Engineer: Which surface of beta-microseminoprotein does this nanobody cover?

The target, from Archosauria: MKTFLACLLVLSVSVTASNASCYVLPLNPVKRGDEIIGSYDMKGEPHEFNSQWKTEDCLECSCSKFGISCCTTYARPVNFDEEKCVSIFNNTACAYEVVEKADHSKTCEVHEWVG

The starting nanobody: EVQLVESGGGLVQPGRSLTLSCAASGFILIDGPAGWYRQAPGKQRELVAAISRSSIHYADSVKGRFTISRDNAKNSIYLQMNSLRPEDTALYYCARLYQDSSGNLRPVWGQGTQVTVSS

Here is the predicted structure of the unmutated complex.
């Protein structure tokens, strides 16, 4: 019984991890002498291999020898009453909030979120 | 079944314009990072344009000529290609990549749409 419950919990967690949306930038080499030590990002800022950072778009980016990958860490609302409600991105929380157009203090039901 | 469907490619003369479309089904592109890539024969696949929630990036070779855009209501992204040149000839893909539980990046691509620029 205990072992079975642990297996179910592990399976549940792994499903949510597969929904992040990403893009990748091909390696744009940052050199130190003859050695390639990292890649430039979209804005031309250098990042060393094995580094991670957040963007102003709330993406988590990492740099490897294959380039820079950037993935969402937030879910996006996709099934709600668009006539009465609006989705608004809270940049501090790095999360969408779905609220009534007439009164942003009132939340709306969201039937589906995607990564 | 998740799918991306590219369309709008064709044979055009240099200096002309095309609009590529990428529609998603089975998953959502809304405000998520997405991009257009291209691969010419014998060359590596390259990023052409990328769009995220609040920023847009273009490859240097297409800046000022190509414009990426998004229509969340149609779950689609677009690539407006103006002033086309023979070097723009390639198979164009839209893509969304995701990281699976093993840490591997896994793409969702369509079959691509061919753009050929020749006189």
């Amino acid at each position: 019984m205990k072992t079975f419950l642990a297996c179910l919990l592990v399976l549940s967690v792994s499903v949510t991890a597969s929904n992040a949306s990403c893009y990748v930038l091909p390696l744009n080499p940052v050199k130190r002498g003859d050695e390639i030590i990292g890649s430039y990002d979209m804005k031309g800022e250098p990042h060393e291999f094995n580094s991670q950072w957040k963007t102003e778009d709330c993406l988590e980016c990492s740099c490897s020898k294959f380039g820079i990958s950037c993935c969402t860490t937030y879910a996006r609302p996709v099934n709600f009453d668009e006539e009465k409600c609006v989705s608004i991105f809270n940049n501090t929380a790095c999360a969408y909030e779905v609220v009534e157009k007439a009164d942003h203090s009132k939340t709306c039901e969201v039937h589906e979120w995607v990564g | 079944e998740v799918q991306l469907v590219e369309s709008g490619g064709g044979l055009v003369q240099p200096g002309r314009s095309l609009t590529l479309s990428c529609a998603a089904s089975g998953f959502i592109l809304i405000d998520g990072p997405a991009g257009w890539y291209r691969q010419a024969p014998g060359k590596q696949r390259e990023l052409v344009a990328a769009i995220s929630r609040s920023s847009i990036h273009y490859a240097d070779s297409v800046k000022g000529r190509f414009t990426i855009s998004r229509d969340n209501a149609k779950n689609s992204i677009y690539l407006q290609m103006n002033s086309l040149r023979p070097e723009d000839t390639a198979l164009y893909y839209c893509a969304r990549l995701y990281q699976d539980s093993s840490g591997n990046l896994r793409p969702v691509w369509g079959q691509g749409t061919q753009v050929t620029v020749s006189s």

Analyst: It covers the target strand from Ser21 to Leu25, loop residues including Met42 and Asp57, and a patch around Arg76, Phe89 and Tyr96. Structures and binding outcomes alike are predicted, not measured. Numbering is sequential along each chain, with no antibody scheme, and residues are the binder's unless assigned to the target. The starting nanobody is the current lead.

Engineer: Tell me plainly whether Leu29Glu/Ile30Thr helps or harms binding.

Analyst: It harms predicted binding. In CDR1, Leu29 only grazes target Arg76, while Ile30 makes a backbone hydrogen bond to it. A glutamate near arginine might seem attractive, but this design has no reliably modelled placement, and the two changes cannot be judged separately.

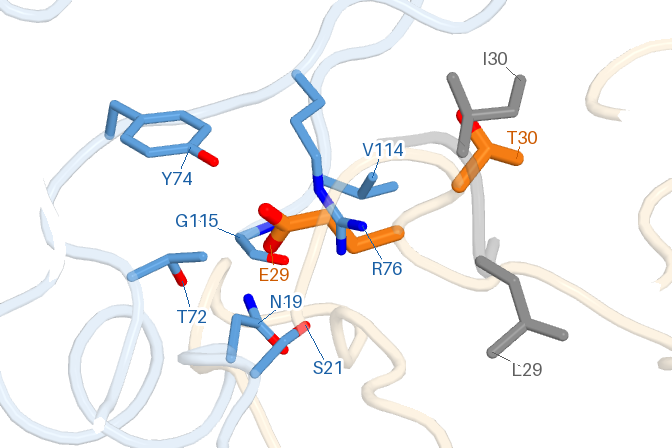
Leu29Glu/Ile30Thr is laid onto the earlier pose near target Tyr74 and Arg76, with old side chains gray, new ones orange and target residues blue. Here and below, any dashes link polar atoms that lie close in one sampled model; some don't hold up in repeat predictions, and the text doesn't count them.

Engineer: Describe the predicted effect of Arg53Tyr.

Analyst: Decline. Arg53, in CDR2, forms a salt bridge with target Asp57, rests against target Phe89 and hydrogen bonds to target Asn91. Tyrosine offers a ring for packing but no positive charge, a likely reason, though its own position is uncertain.

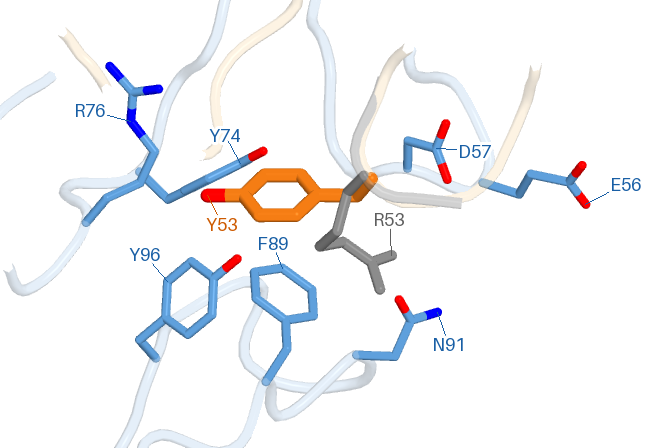
Arg53Tyr is laid onto the earlier pose beside target Asp57, Phe89 and Asn91.

Engineer: Would Arg53Val be expected to raise or lower binding?

Analyst: Lower it, most likely. No trustworthy pose emerges, but a short, nonpolar valine can supply neither the salt bridge nor the side-chain hydrogen bond. Arginine stays.

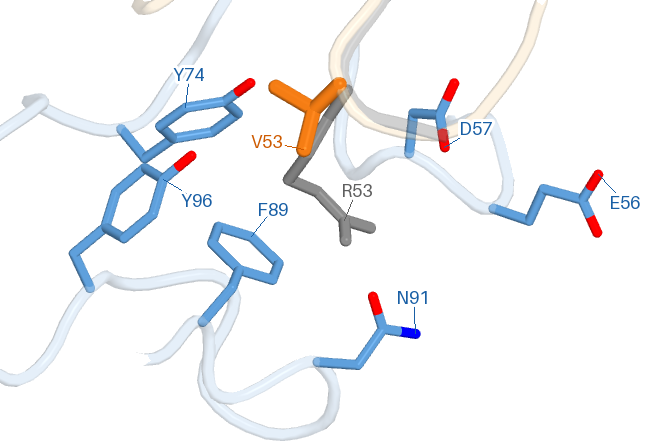
Arg53Val is laid onto the earlier pose among target Asp57, Phe89 and Asn91.

Engineer: Does His57Asn/Asn104Asp help or harm?

Analyst: It is predicted to help, and this design becomes the current lead. Position 57 in CDR2 lies against target Met42 with either side chain, while position 104 in CDR3 has no lasting target contact before or after. Elsewhere, Arg96 loses its hydrogen bond to target Ser21. These contacts do not explain the gain, and neither change can take the credit alone.

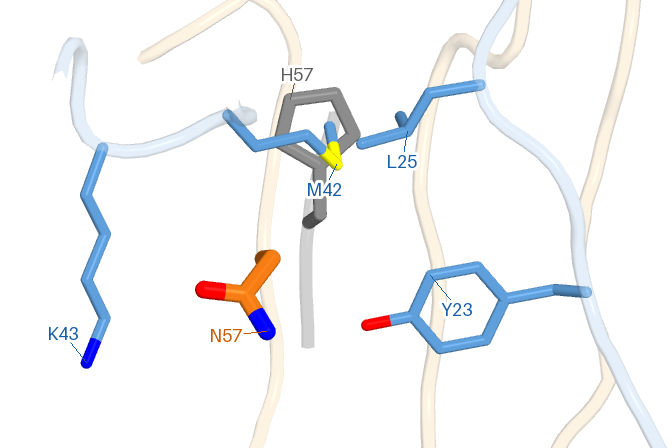
His57Asn is shown with target Tyr23, Leu25 and Met42.

Engineer: What is the prediction for Gln99Trp?

Analyst: Decline. Gln99, in CDR3, pairs backbone to backbone with target Ala20 and sits against target Cys71. Tryptophan keeps neither interaction and merely brushes target Ser18. Its bulk may prevent the loop from lying along the target strand.

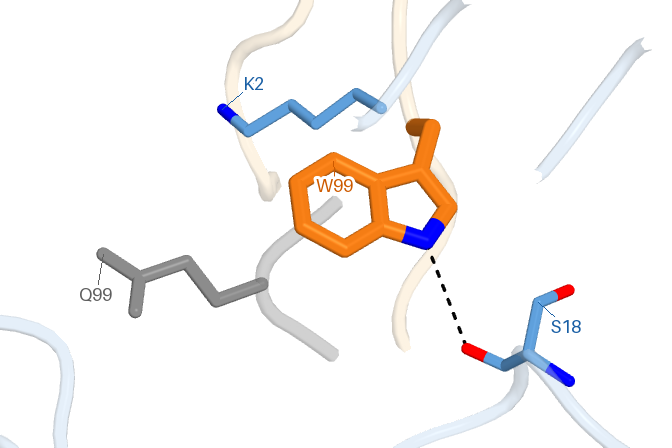
Gln99Trp is shown near target Lys2 and Ser18, with the old binder laid onto the new pose.

Engineer: Relative to the current lead, should Asp31Phe raise or lower binding?

Analyst: Lower it, by the prediction. Asp31, in CDR1, makes a backbone hydrogen bond to target Tyr74 and both hydrogen bonds and packs with target Tyr96. Phenylalanine replaces a small acid with a large nonpolar ring, which probably suits this polar site poorly. Its actual contacts are unresolved.

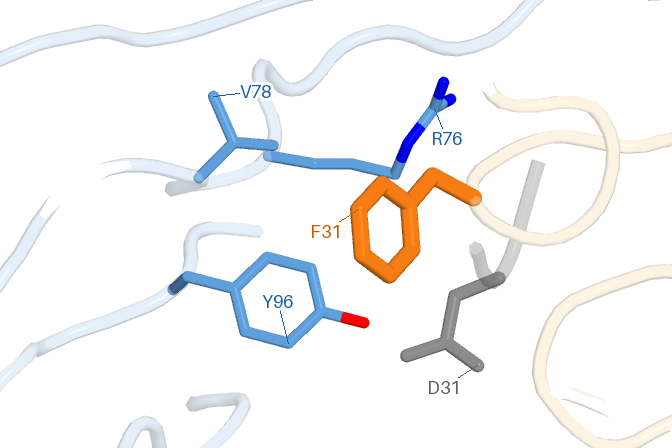
Asp31Phe is laid onto the earlier pose near target Arg76, Val78 and Tyr96.

Engineer: Does Asp31Asn/Gln99Tyr help or harm?

Analyst: It harms predicted binding severely. Asparagine keeps the shape of Asp31 but removes its charge, while tyrosine puts a ring where Gln99 meets target Ala20 and Cys71. Either could be costly, but they come together, and the complex cannot be modelled with confidence.

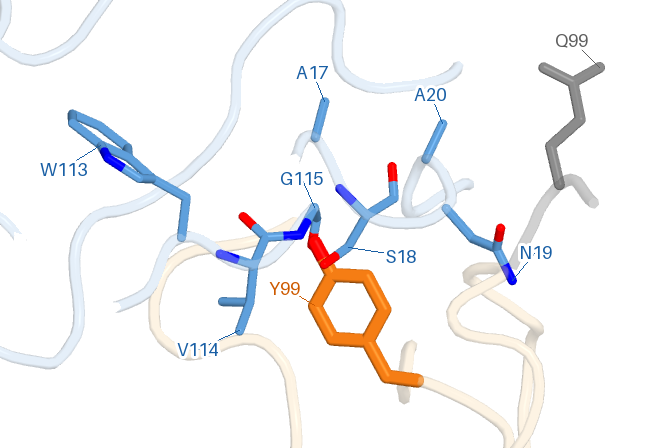
Gln99Tyr is laid onto the earlier pose near target Asn19, Ala20 and Trp113.

Engineer: Sum up Arg53Gln/Asp100Tyr briefly.

Analyst: A large predicted decline. Glutamine can hydrogen bond but cannot replace the salt bridge from Arg53 to target Asp57. Asp100, in CDR3, only skims target Asn19. The result fits the other losses at position 53, although the pose is unreliable and the new tyrosine may contribute.

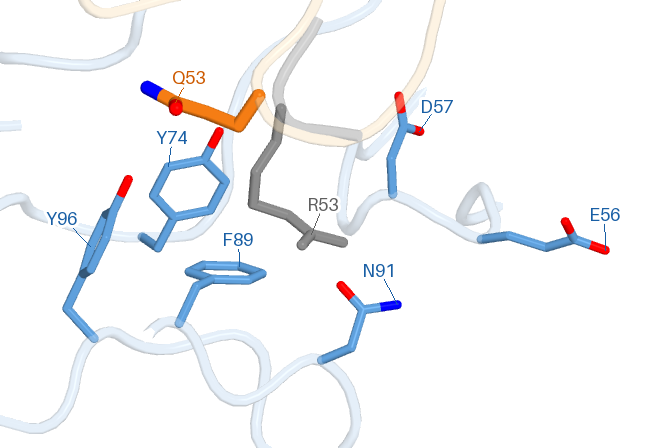
Arg53Gln is shown with target Asp57, Phe89 and Asn91.

Engineer: Would Ile30Gly be expected to raise or lower binding?

Analyst: Raise it, most likely, and the change is carried forward. Ile30 has packing and a backbone hydrogen bond with target Arg76, which glycine hardly reaches. However, Leu29 gains a backbone hydrogen bond to that arginine, Ser55 settles against target Asp57, and Arg96 regains its bond to target Ser21. Glycine's backbone freedom may let CDR1 sit more comfortably.

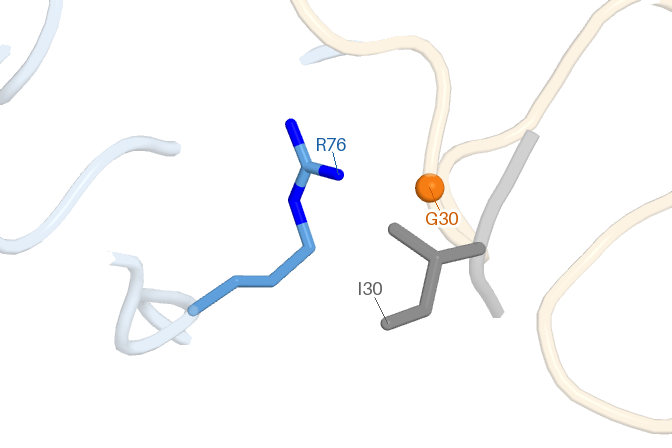
Ile30Gly is shown beside target Arg76.

Engineer: Plainly, does Gly32Asp/Tyr58Phe help or harm?

Analyst: Neither, really: predicted binding is similar, so the current lead stays. Gly32, in CDR1, grazes target Arg76, and aspartate finds no stable partner. Position 58, in CDR2, brushes target Met42 with or without its hydroxyl. The binder also adopts a different pose, so this says little about either position.

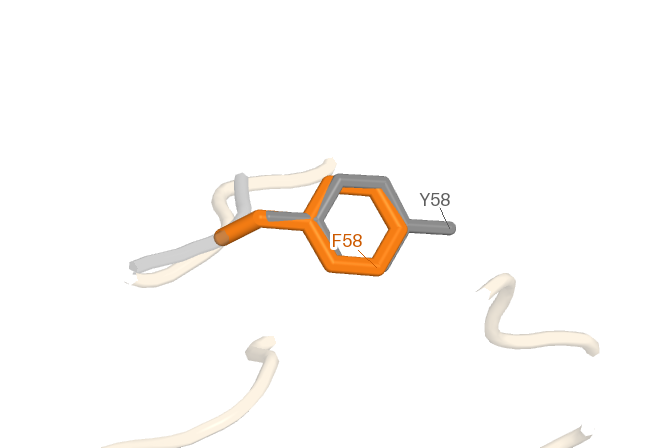
Tyr58Phe is shown with the old binder laid onto the new pose and no target residue close enough to draw.

Engineer: What is predicted for Pro107Val?

Analyst: Improvement, and a large one, making this design the current lead. Neither residue at this CDR3 position holds a contact with the target. Elsewhere, Ile28 gains packing with target Val78, and Ser55 trades packing for hydrogen bonds with target Asp57. Framework Tyr37 loses packing with target Val24, and Arg96 loses its bond to target Ser21. Valine suits extended backbones and lacks proline's ring constraint, so it may improve the loop's shape, but that is an inference.

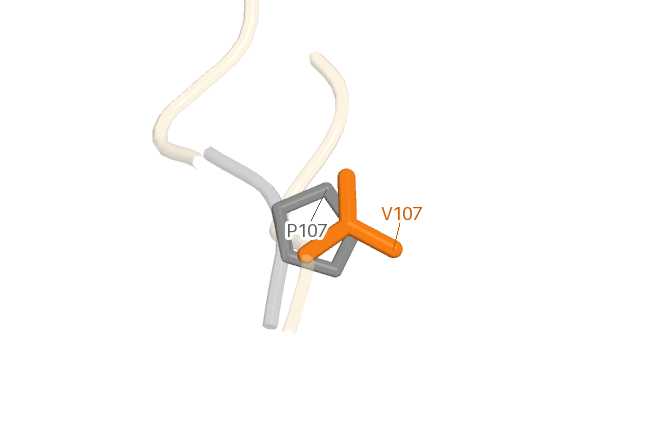
Pro107Val is shown with no target residue close enough to draw.

Engineer: Should Ile28Leu raise or lower binding?

Analyst: The prediction is that it lowers it. Leucine keeps this CDR1 position against target Val78 and adds a backbone hydrogen bond to target Arg76. But the salt bridge that Asp31 makes with that arginine in the current lead disappears. Different branching may shift the loop enough to cost its neighbour a more valuable interaction.

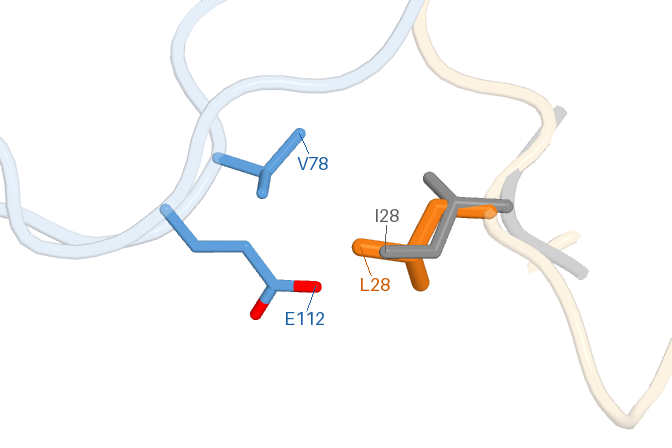
Ile28Leu is shown with target Val78 and Glu112.

Engineer: On the current lead, does Arg53Tyr help or harm?

Analyst: It harms modelled binding here too. The ring lies against target Phe89 and Tyr96, but arginine's polar links to target Asp57 and Asn91 are gone. Ser54 also loses its hydrogen bonds to target Asp57, and Asp31 its salt bridge to target Arg76. Aromatic packing apparently cannot make up for that network.

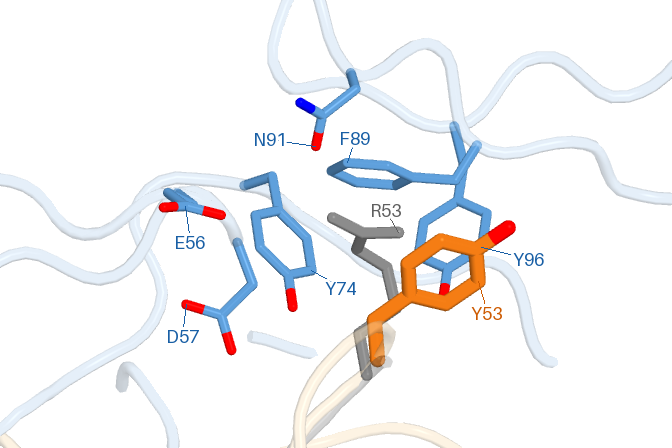
Arg53Tyr is shown among target Asp57, Phe89 and Tyr96.

Engineer: Give me a verdict on the predicted effect of Asp104Gln.

Analyst: None. Neither side chain engages the target steadily, and a new backbone hydrogen bond from Ile28 to target Arg76 brings no clear benefit. The charge at this CDR3 position seems dispensable, though Asp104 stays.

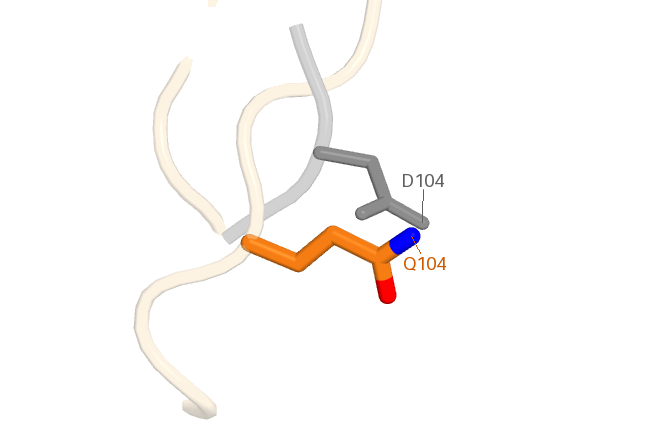
Asp104Gln is shown with no target residue near enough to draw.

Engineer: Would Asn57Pro be expected to raise or lower binding?

Analyst: Lower it, most likely. Proline still meets target Met42, but Arg53 loses its backbone hydrogen bond to target Asp57, Ser55 loses a hydrogen bond to the same residue, and the Asp31 salt bridge breaks. Proline restricts the backbone and lacks an amide hydrogen, so it may distort CDR2.

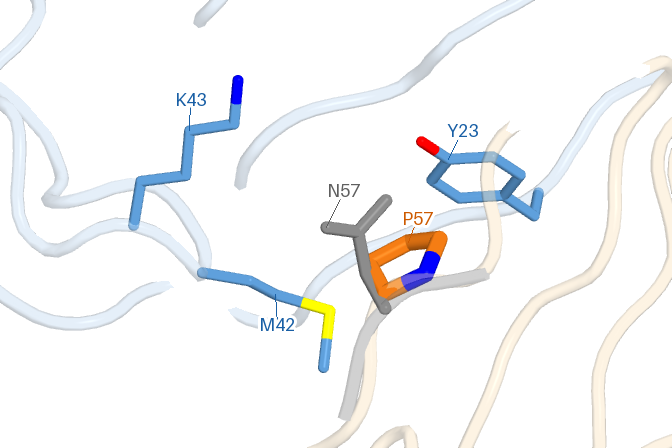
Asn57Pro is shown with target Tyr23, Met42 and Lys43.

Engineer: Does Ser54Lys help or harm?

Analyst: Neither, according to the prediction, and serine stays. Lysine keeps this CDR2 position's backbone hydrogen bond to target Asp57 but loses the side-chain one, and forms no salt bridge despite its charge. The serine hydroxyl therefore appears replaceable.

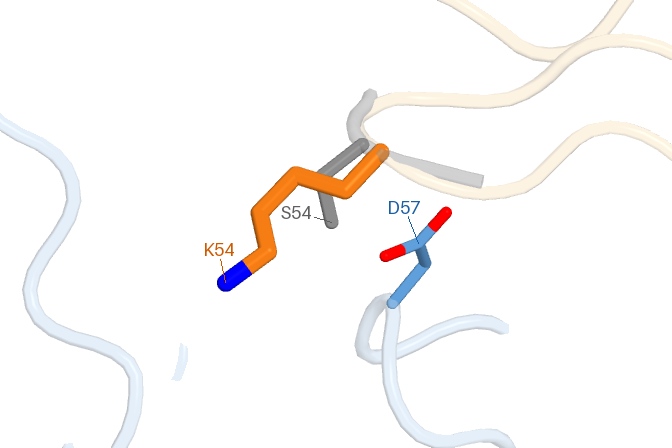
Ser54Lys is shown beside target Asp57.

Engineer: Which design comes out best overall?

Analyst: The one carrying Ile30Gly/His57Asn/Asn104Asp/Pro107Val. Its predicted binding is far better than the starting nanobody's, and its interface is modelled with confidence.

Its sequence: EVQLVESGGGLVQPGRSLTLSCAASGFILGDGPAGWYRQAPGKQRELVAAISRSSINYADSVKGRFTISRDNAKNSIYLQMNSLRPEDTALYYCARLYQDSSGDLRVVWGQGTQVTVSS

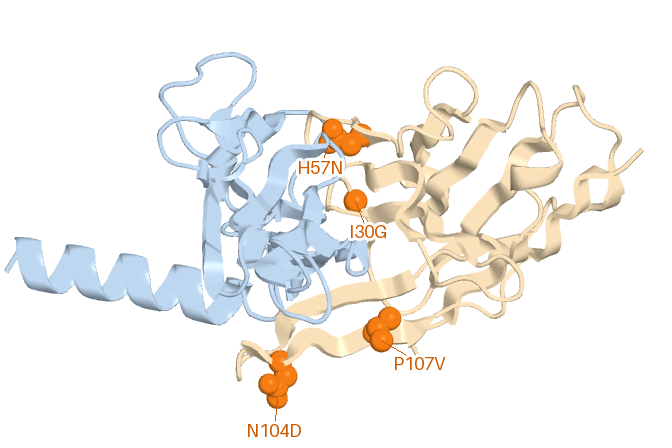
The whole complex is shown with the target pale blue, the binder pale orange, and Ile30Gly/His57Asn/Asn104Asp/Pro107Val as orange spheres.

Engineer: What does this target want from a binder?

Analyst: The predictions favor a polar CDR2 gathered around target Asp57. Arg53 supplies positive charge and the reach to meet target Phe89 and Asn91, while serines 52, 54 and 55 add hydrogen bonds. In CDR1, they favor an acidic Asp31 facing target Arg76 and Tyr96, with Ile28 against target Val78.

Along the target strand, Leu97 and Gln99 pair through their backbones and Tyr37 adds a hydrogen bond, while Pro33, Leu47, Leu97 and Leu105 provide nonpolar packing. Of these, only Gln99 is varied. Glycine at 30 and valine at 107 are favored despite little direct contact, probably through loop shape.

The predictions argue against replacing Arg53, putting aromatic bulk at 31 or 99, or using leucine at 28 or proline at 57. Those last two show that a change can keep its own contact and still cost interactions elsewhere.